# Interface mutations in a minibinder against a Rhodobacterales DNA primase

Target, DNA primase from Rhodobacterales (possibly a single domain): MSRLSVALFSASLAFLSGAGSPALAESDAERAARCTGQANIVTRAVELRADGADQGTATARLEASDSGIDPKYAPSISVLVGWIYTLPVDQLTPETSIAFQTQCLGYKP

Starting minibinder, 80 residues: SEEEEIRRAFEEFLPEVVPSGRPLSEEQFARLVEILRRAAAYPGLTKEIDREAHDRLTPEQRELVLKAQFLIIQRMLANQ

In silico complex, binder last:
Amino acid sequence: MSRLSVALFSASLAFLSGAGSPALAESDAERAARCTGQANIVTRAVELRADGADQGTATARLEASDSGIDPKYAPSISVLVGWIYTLPVDQLTPETSIAFQTQCLGYKP
Amino acid sequence: SEEEEIRRAFEEFLPEVVPSGRPLSEEQFARLVEILRRAAAYPGLTKEIDREAHDRLTPEQRELVLKAQFLIIQRMLANQ
Repeated sequence: MSRLSVALFSASLAFLSGAGSPALAESDAERAARCTGQANIVTRAVELRADGADQGTATARLEASDSGIDPKYAPSISVLVGWIYTLPVDQLTPETSIAFQTQCLGYKP
Repeated sequence: SEEEEIRRAFEEFLPEVVPSGRPLSEEQFARLVEILRRAAAYPGLTKEIDREAHDRLTPEQRELVLKAQFLIIQRMLANQ
């Protein structure tokens, strides 16, 4: 089977909304926007932890209305900050956010 | 307890991978993902595991730990 046939089949059947999601599957453009917004949260959490903020403080700062975080991705803040605060200190670098975004773009639920 | 079972699974995992210094096999990576997935319910244990992995694993193996964490995080976010 050609890759194009499989891709068209998969794209067509992306509306197999049986995954319990909304009736429309996330488009490539929507995924890119989400991954960018969530990676921005990761970047900010890495910076806050590297600067010495505790987890509760970092979460509150990013949840604040003036944080610059797109409100659409605010529900992701507690999960992403929680993850960043479990990491070894040497992983508090910009590379962590870049790697997150790369993996996010490749993840299709 | 489940937390004790997870800790033991990780402690048994480390000796299998540390001496080789090689990248994890697919089976080893799947075991790591499962250990971390279960540990996600226990933040203190997750920190302990992350610290041990950092101290005992090669840079390449630590990147695989991070990759496993990404998969787990993506699943958690998708379930919101």

The site comprised a largely hydrophobic helical surface of the target, including Val79, Leu80, Trp83 and Phe100, and a neighbouring stretch from Thr86 into the loop bearing Pro88 and Asp90. Binder helix 4 lay along the former and helix 3 met the latter. Each round mutated the best binder so far, the incumbent, and was judged against it. All structures and outcomes here were computed from a structural model and, though plausible, remain untested by experiment.

## Round 1: p.Gln69Ile

Binder Gln69, in helix 4, formed a hydrogen bond with target Trp83. Its replacement by isoleucine scored far below the starting design, which was retained. The variant could not be placed reliably on the target, possibly because isoleucine lacks a hydrogen-bonding side chain.

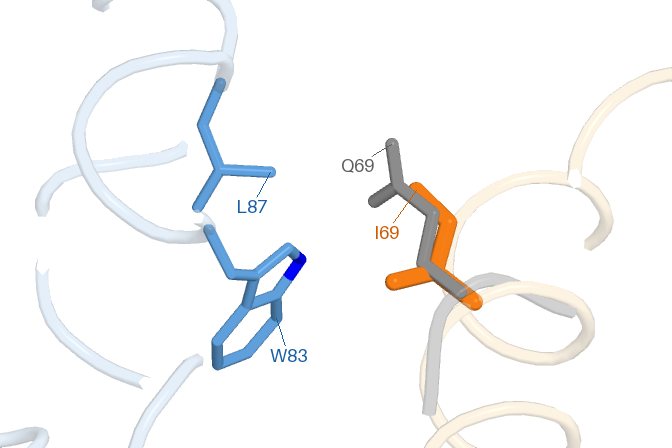
Close-up of p.Gln69Ile laid onto the earlier pose, with the old side chain gray, the new one orange, and target Trp83 and Leu87 blue. The close-ups each come from a single predicted structure, whose polar contacts are dashed; the description keeps to bonds found in a majority of the models.

## Round 2: p.Ile73Leu and p.Arg75Ile

In binder helix 4, Ile73 rested on target Val79 and Trp83, while Arg75 grazed target Tyr107. Mutating both was predicted to diminish binding, and neither change was kept. In a shifted pose, Leu73 met target Leu80, Trp83 and Phe100, Ile75 lay against Tyr107, and binder Lys47 left target Thr86. The shift may have outweighed the new contacts, but the two mutations could not be judged separately.

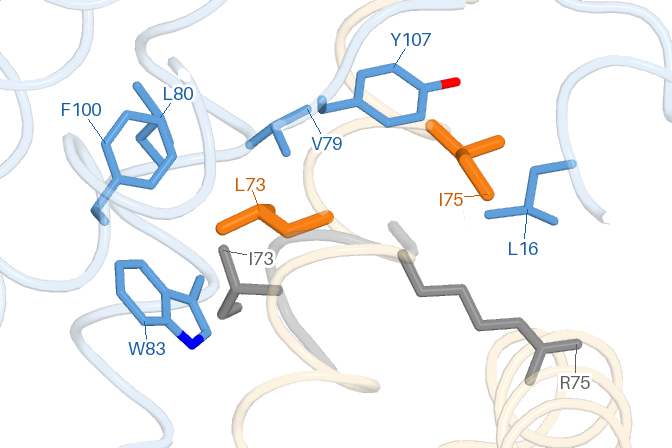
The p.Ile73Leu and p.Arg75Ile mutations with target Val79, Leu80, Trp83, Phe100 and Tyr107.

## Round 3: p.Arg51Asn

Binder Arg51, in helix 3, had no consistent contact with the target. The asparagine variant scored above the incumbent and replaced it. Asn51 only brushed target Pro88, so the contacts explained little; a shorter, neutral side chain may have fitted more easily beside this loop.

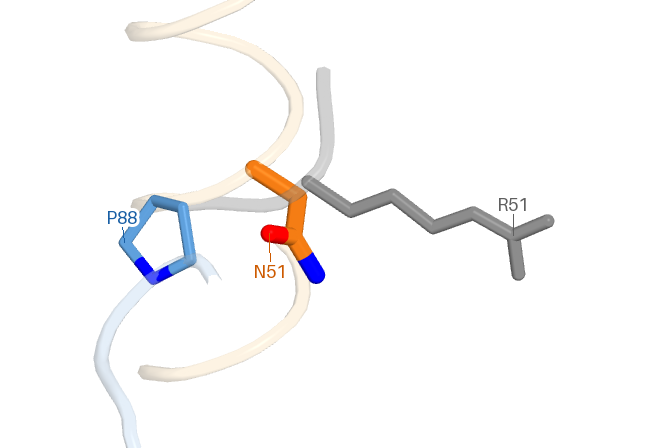
The p.Arg51Asn mutation beside target Pro88.

## Round 4: p.Phe70Asn and p.Leu77Pro

Binder Phe70 sat against target Trp83, Ala99, Phe100 and Gln103, and Leu77, further along helix 4, against target Ser76 and Val79. The double mutant fell far below the incumbent and was dropped. No dependable pose emerged. Asparagine removes hydrophobic surface and proline disrupts helices, so either could have been responsible.

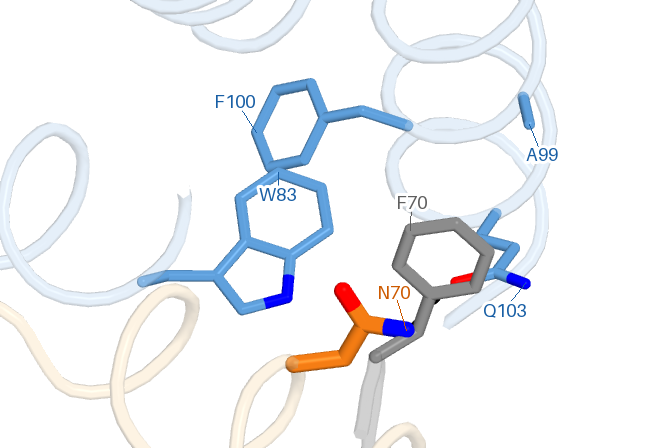
The p.Phe70Asn mutation with target Trp83, Ala99, Phe100 and Gln103.

## Round 5: p.Leu77Phe

Phenylalanine replaced binder Leu77, which contacted target Ser76 and Val79. Predicted binding diminished sharply, and leucine stayed. The ring reached target Gln38 and Leu80 as well, but the binder moved and its Gln80 lost both packing and a hydrogen bond with target Pro75. The ring was probably too bulky for the original pose.

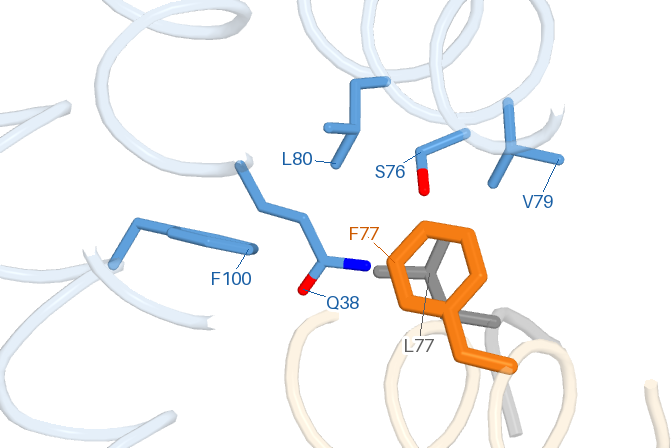
The p.Leu77Phe mutation among target Gln38, Ser76, Val79, Leu80 and Phe100.

## Round 6: p.Gln80Glu

The binder's terminal residue, Gln80, was hydrogen-bonded to the backbone of target Pro75. With glutamate there, the design scored below the incumbent and was set aside. Glu80 made no lasting contact, probably because a carboxylate, unlike an amide, cannot donate a hydrogen bond to a backbone carbonyl.

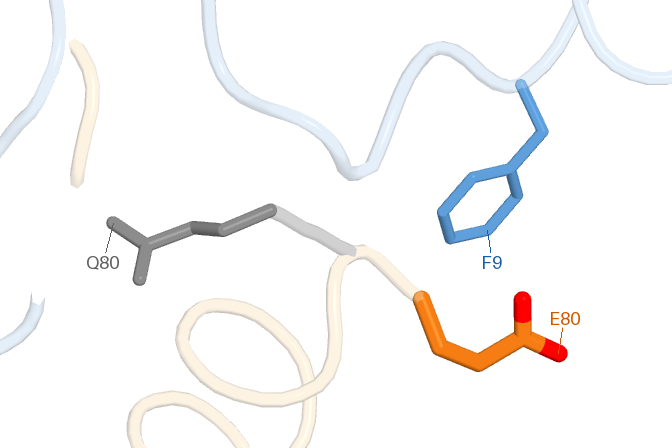
The p.Gln80Glu mutation with target Phe9, the old binder laid onto the new pose.

## Round 7: p.Phe70Leu

Leucine replaced binder Phe70, whose ring touched target Trp83, Ala99, Phe100 and Gln103. This was predicted to boost binding greatly, and the variant became the incumbent. Leu70 kept the same partners, so the contacts alone did not explain the gain. A smaller side chain that remained hydrophobic may have settled among them more comfortably.

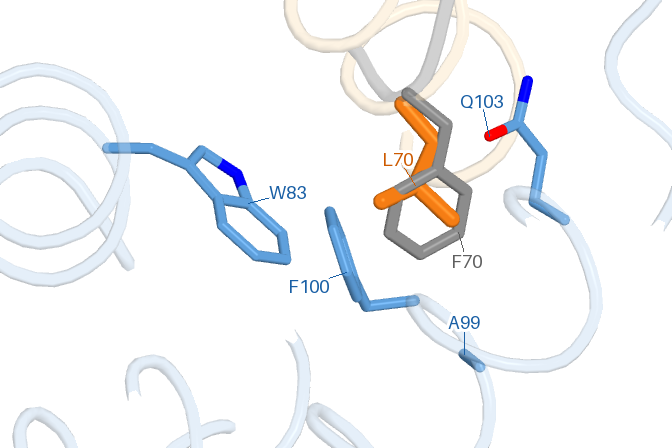
The p.Phe70Leu mutation against target Trp83, Ala99, Phe100 and Gln103.

## Round 8: p.Thr46Arg

Binder Thr46, in helix 3, leaned on target Thr86. Arginine scored far below it and was not adopted. Arg46 still touched Thr86, but binder His54 no longer packed against target Asp90. The long, charged side chain may have disturbed the seating of helix 3.

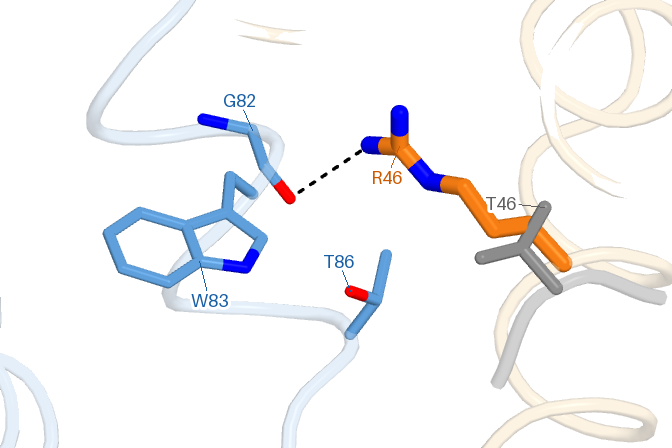
The p.Thr46Arg mutation near target Gly82, Trp83 and Thr86.

## Round 9: p.Leu77Pro

Binder Leu77, by now touching target Ser76, Val79 and Phe100, was changed to proline on its own. The variant scored far below the incumbent and was discarded. The binder adopted a different pose, with Pro77 against target Tyr107. Proline probably distorted the end of helix 4 while also removing leucine's hydrophobic reach.

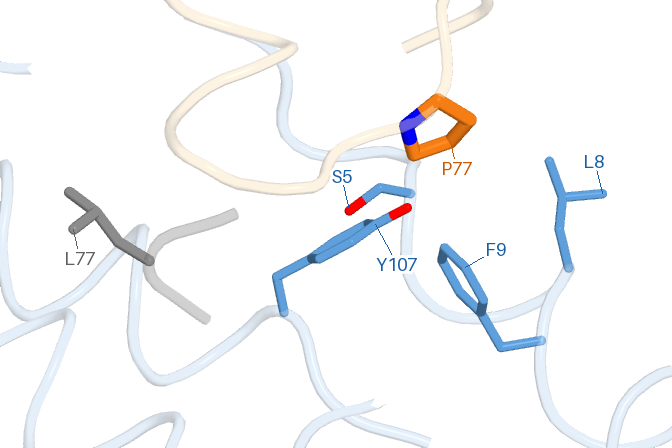
The p.Leu77Pro mutation with target Ser5, Leu8, Phe9 and Tyr107, the old binder laid onto the new pose.

## Round 10: p.Lys47Tyr

Binder Lys47, in helix 3, touched target Thr86 and lay near the like charge of target Arg49. Tyrosine was predicted to diminish binding, so lysine remained. Tyr47 kept the Thr86 contact and binder His54 gained target Gln91, but binder Gln69 lost its hydrogen bond to target Trp83. That loss may have outweighed any relief of charge repulsion.

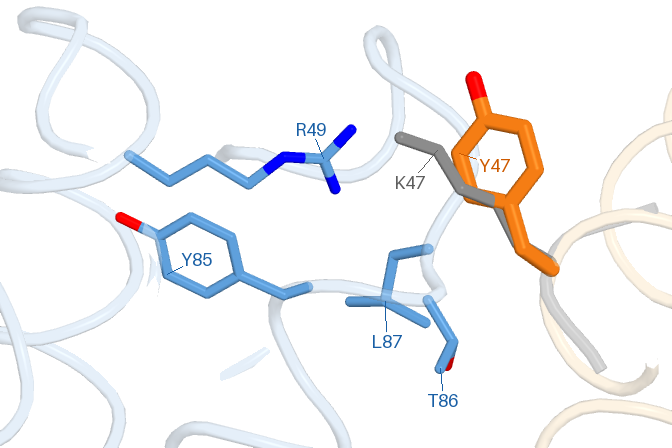
The p.Lys47Tyr mutation with target Arg49, Tyr85, Thr86 and Leu87.

## Round 11: p.Leu77Ser

Serine replaced binder Leu77, which covered target Ser76, Val79 and Phe100. The result scored far below the incumbent, which stood. The model found no convincing placement for the binder, suggesting that a small polar side chain could not hold this hydrophobic patch.

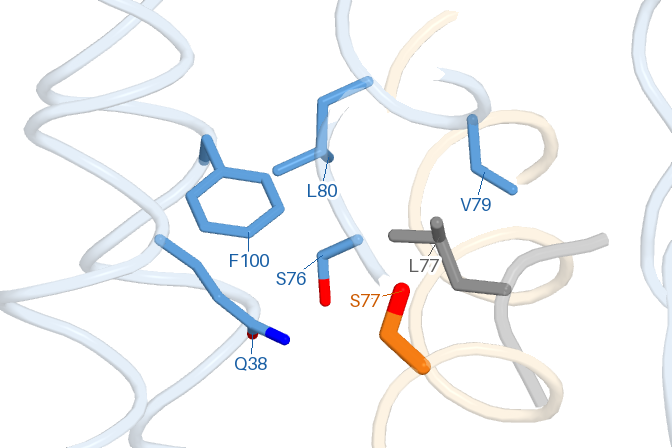
The p.Leu77Ser mutation with target Gln38, Ser76, Val79, Leu80 and Phe100.

## Round 12: p.Leu66Ala

Binder Leu66, in helix 4, made only glancing contact with target Trp83 and Ala99. Shortening it to alanine diminished predicted binding, and the mutation was dropped. Ala66 had no stable partner, and binder Gln69 traded its hydrogen bond to Trp83 for simple packing. Leu66 may therefore have supported the interface indirectly.

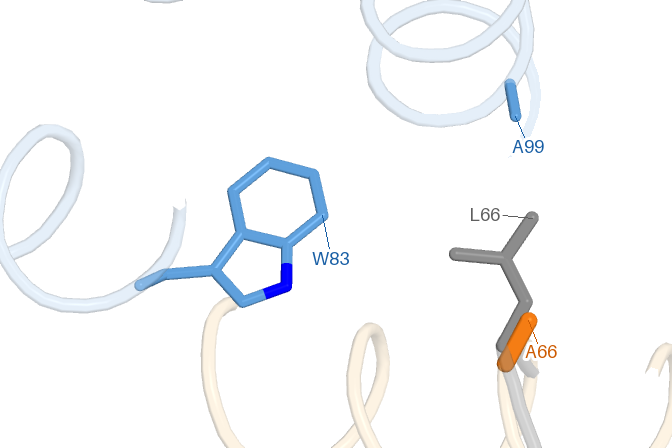
The p.Leu66Ala mutation beside target Trp83 and Ala99.

## Round 13: p.Asp50Ile and p.Arg75Glu

Binder Asp50, in helix 3, was hydrogen-bonded to target Thr86, and binder Arg75, in helix 4, skimmed target Tyr107. Together the mutations were predicted to boost binding, and both were carried forward. Ile50 rested on target Pro88 and Glu75 on Tyr107. Binder Asn51 gained packing on Pro88 and a hydrogen bond to the Thr86 backbone, while binder His54 reached target Gln91. Closer seating of helix 3 was a plausible cause, although neither mutation was tested alone.

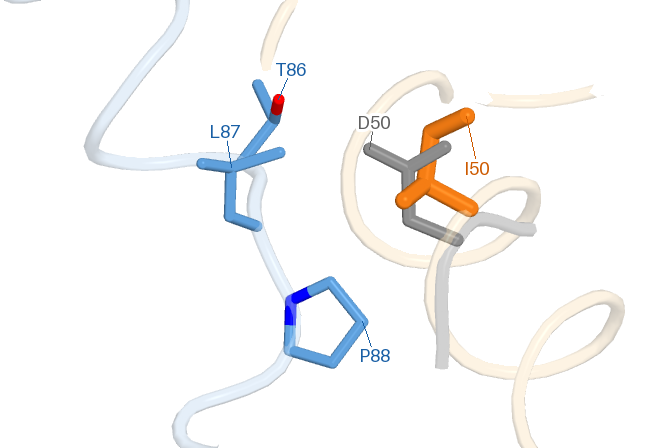
The p.Asp50Ile mutation with target Thr86, Leu87 and Pro88.

## Round 14: p.Met76Gln

Binder Met76, in helix 4, lay on target Val79. The glutamine variant scored about level with the incumbent, which was kept. Gln76 only grazed Val79, implying that close packing from this position contributed little.

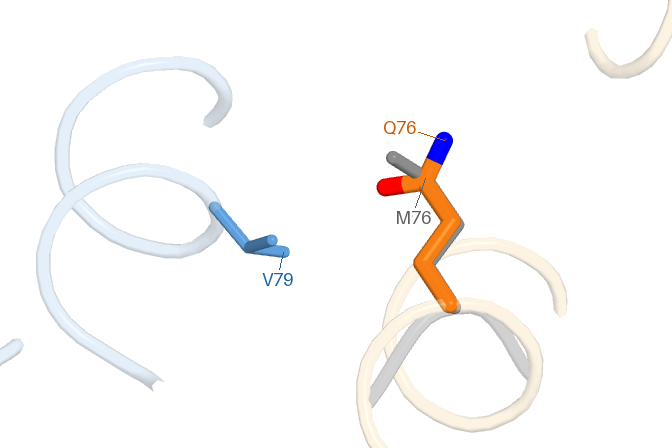
The p.Met76Gln mutation beside target Val79.

## Round 15: p.Pro43Leu

Binder Pro43, in helix 3, had marginal contact with target Thr86. Leucine left predicted binding essentially unchanged and was not adopted. Leu43 settled against target Gly82, a contact that apparently brought no net benefit.

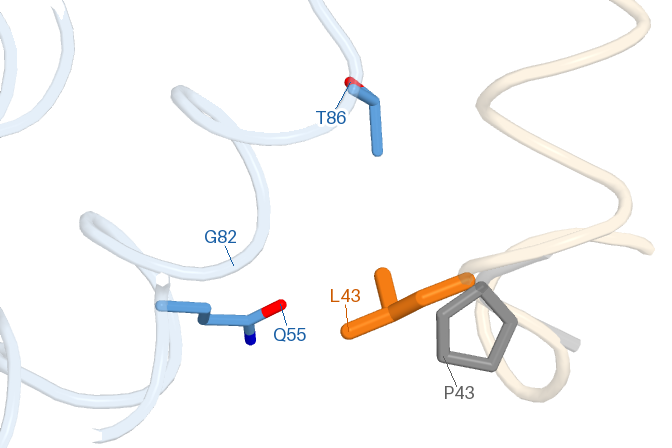
The p.Pro43Leu mutation near target Gln55, Gly82 and Thr86.

## Round 16: p.Met76Phe and p.Gln80Ser

Binder Met76 contacted target Val79, and binder Gln80 was hydrogen-bonded to the backbone of target Pro75. Changing both gave a design that scored far below the incumbent and was rejected. The pose shifted: Phe76 met target Leu16, Ser80 held no steady contact, and binder Ile73 left Val79. The bulkier ring, the lost hydrogen bond or both may have displaced helix 4.

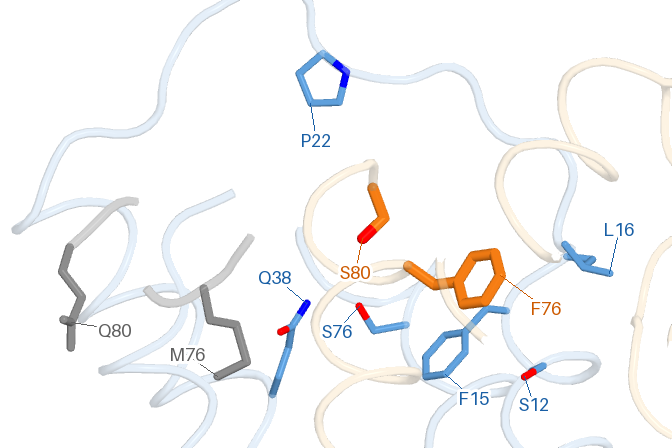
The p.Met76Phe and p.Gln80Ser mutations with target Ser12, Phe15, Leu16, Pro22, Gln38 and Ser76, the old binder laid onto the new pose.

## The design with p.Asp50Ile, p.Arg51Asn, p.Phe70Leu and p.Arg75Glu

The incumbent from round 13 ranked best overall. It scored far above the starting design, and its interface was predicted with confidence.

Final sequence: SEEEEIRRAFEEFLPEVVPSGRPLSEEQFARLVEILRRAAAYPGLTKEIINEAHDRLTPEQRELVLKAQLLIIQEMLANQ

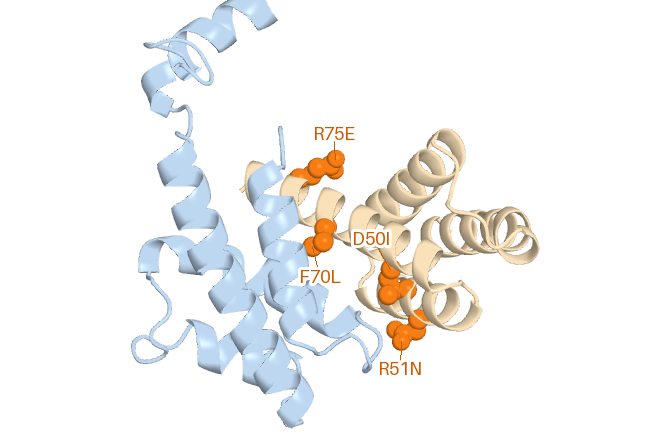
The whole final complex, with the target pale blue, the binder pale orange, and side chains that differ from the start as orange spheres.

## What the target wants from a binder

On binder helix 4, the predictions favored medium-sized aliphatic side chains, Leu70, Ile73 and Leu77, over the target's Val79, Trp83 and Phe100 surface. Leucine outperformed phenylalanine at position 70, and at position 77 phenylalanine, proline and serine were all strongly disfavored. Leu66 was preferred to alanine despite its light contact, whereas position 76 accepted either methionine or glutamine.

Amides were favored around this core. In the final model, binder Gln69 lay on target Trp83 and hydrogen-bonded to target Thr86, while binder Asn51 and Gln80 bonded to the target backbone at Thr86 and Pro75, respectively. Isoleucine at 69 and glutamate at 80 were predicted to diminish binding.

On helix 3, the favored arrangement placed binder Thr46 and Lys47 against target Thr86, and binder Ile50, Asn51 and His54 along the target's Pro88 loop. Ile50 was supported only in combination with binder Glu75, which lay on target Tyr107. The predictions argued against the larger arginine at 46 and tyrosine at 47, and against gaining contacts at the cost of a shifted pose.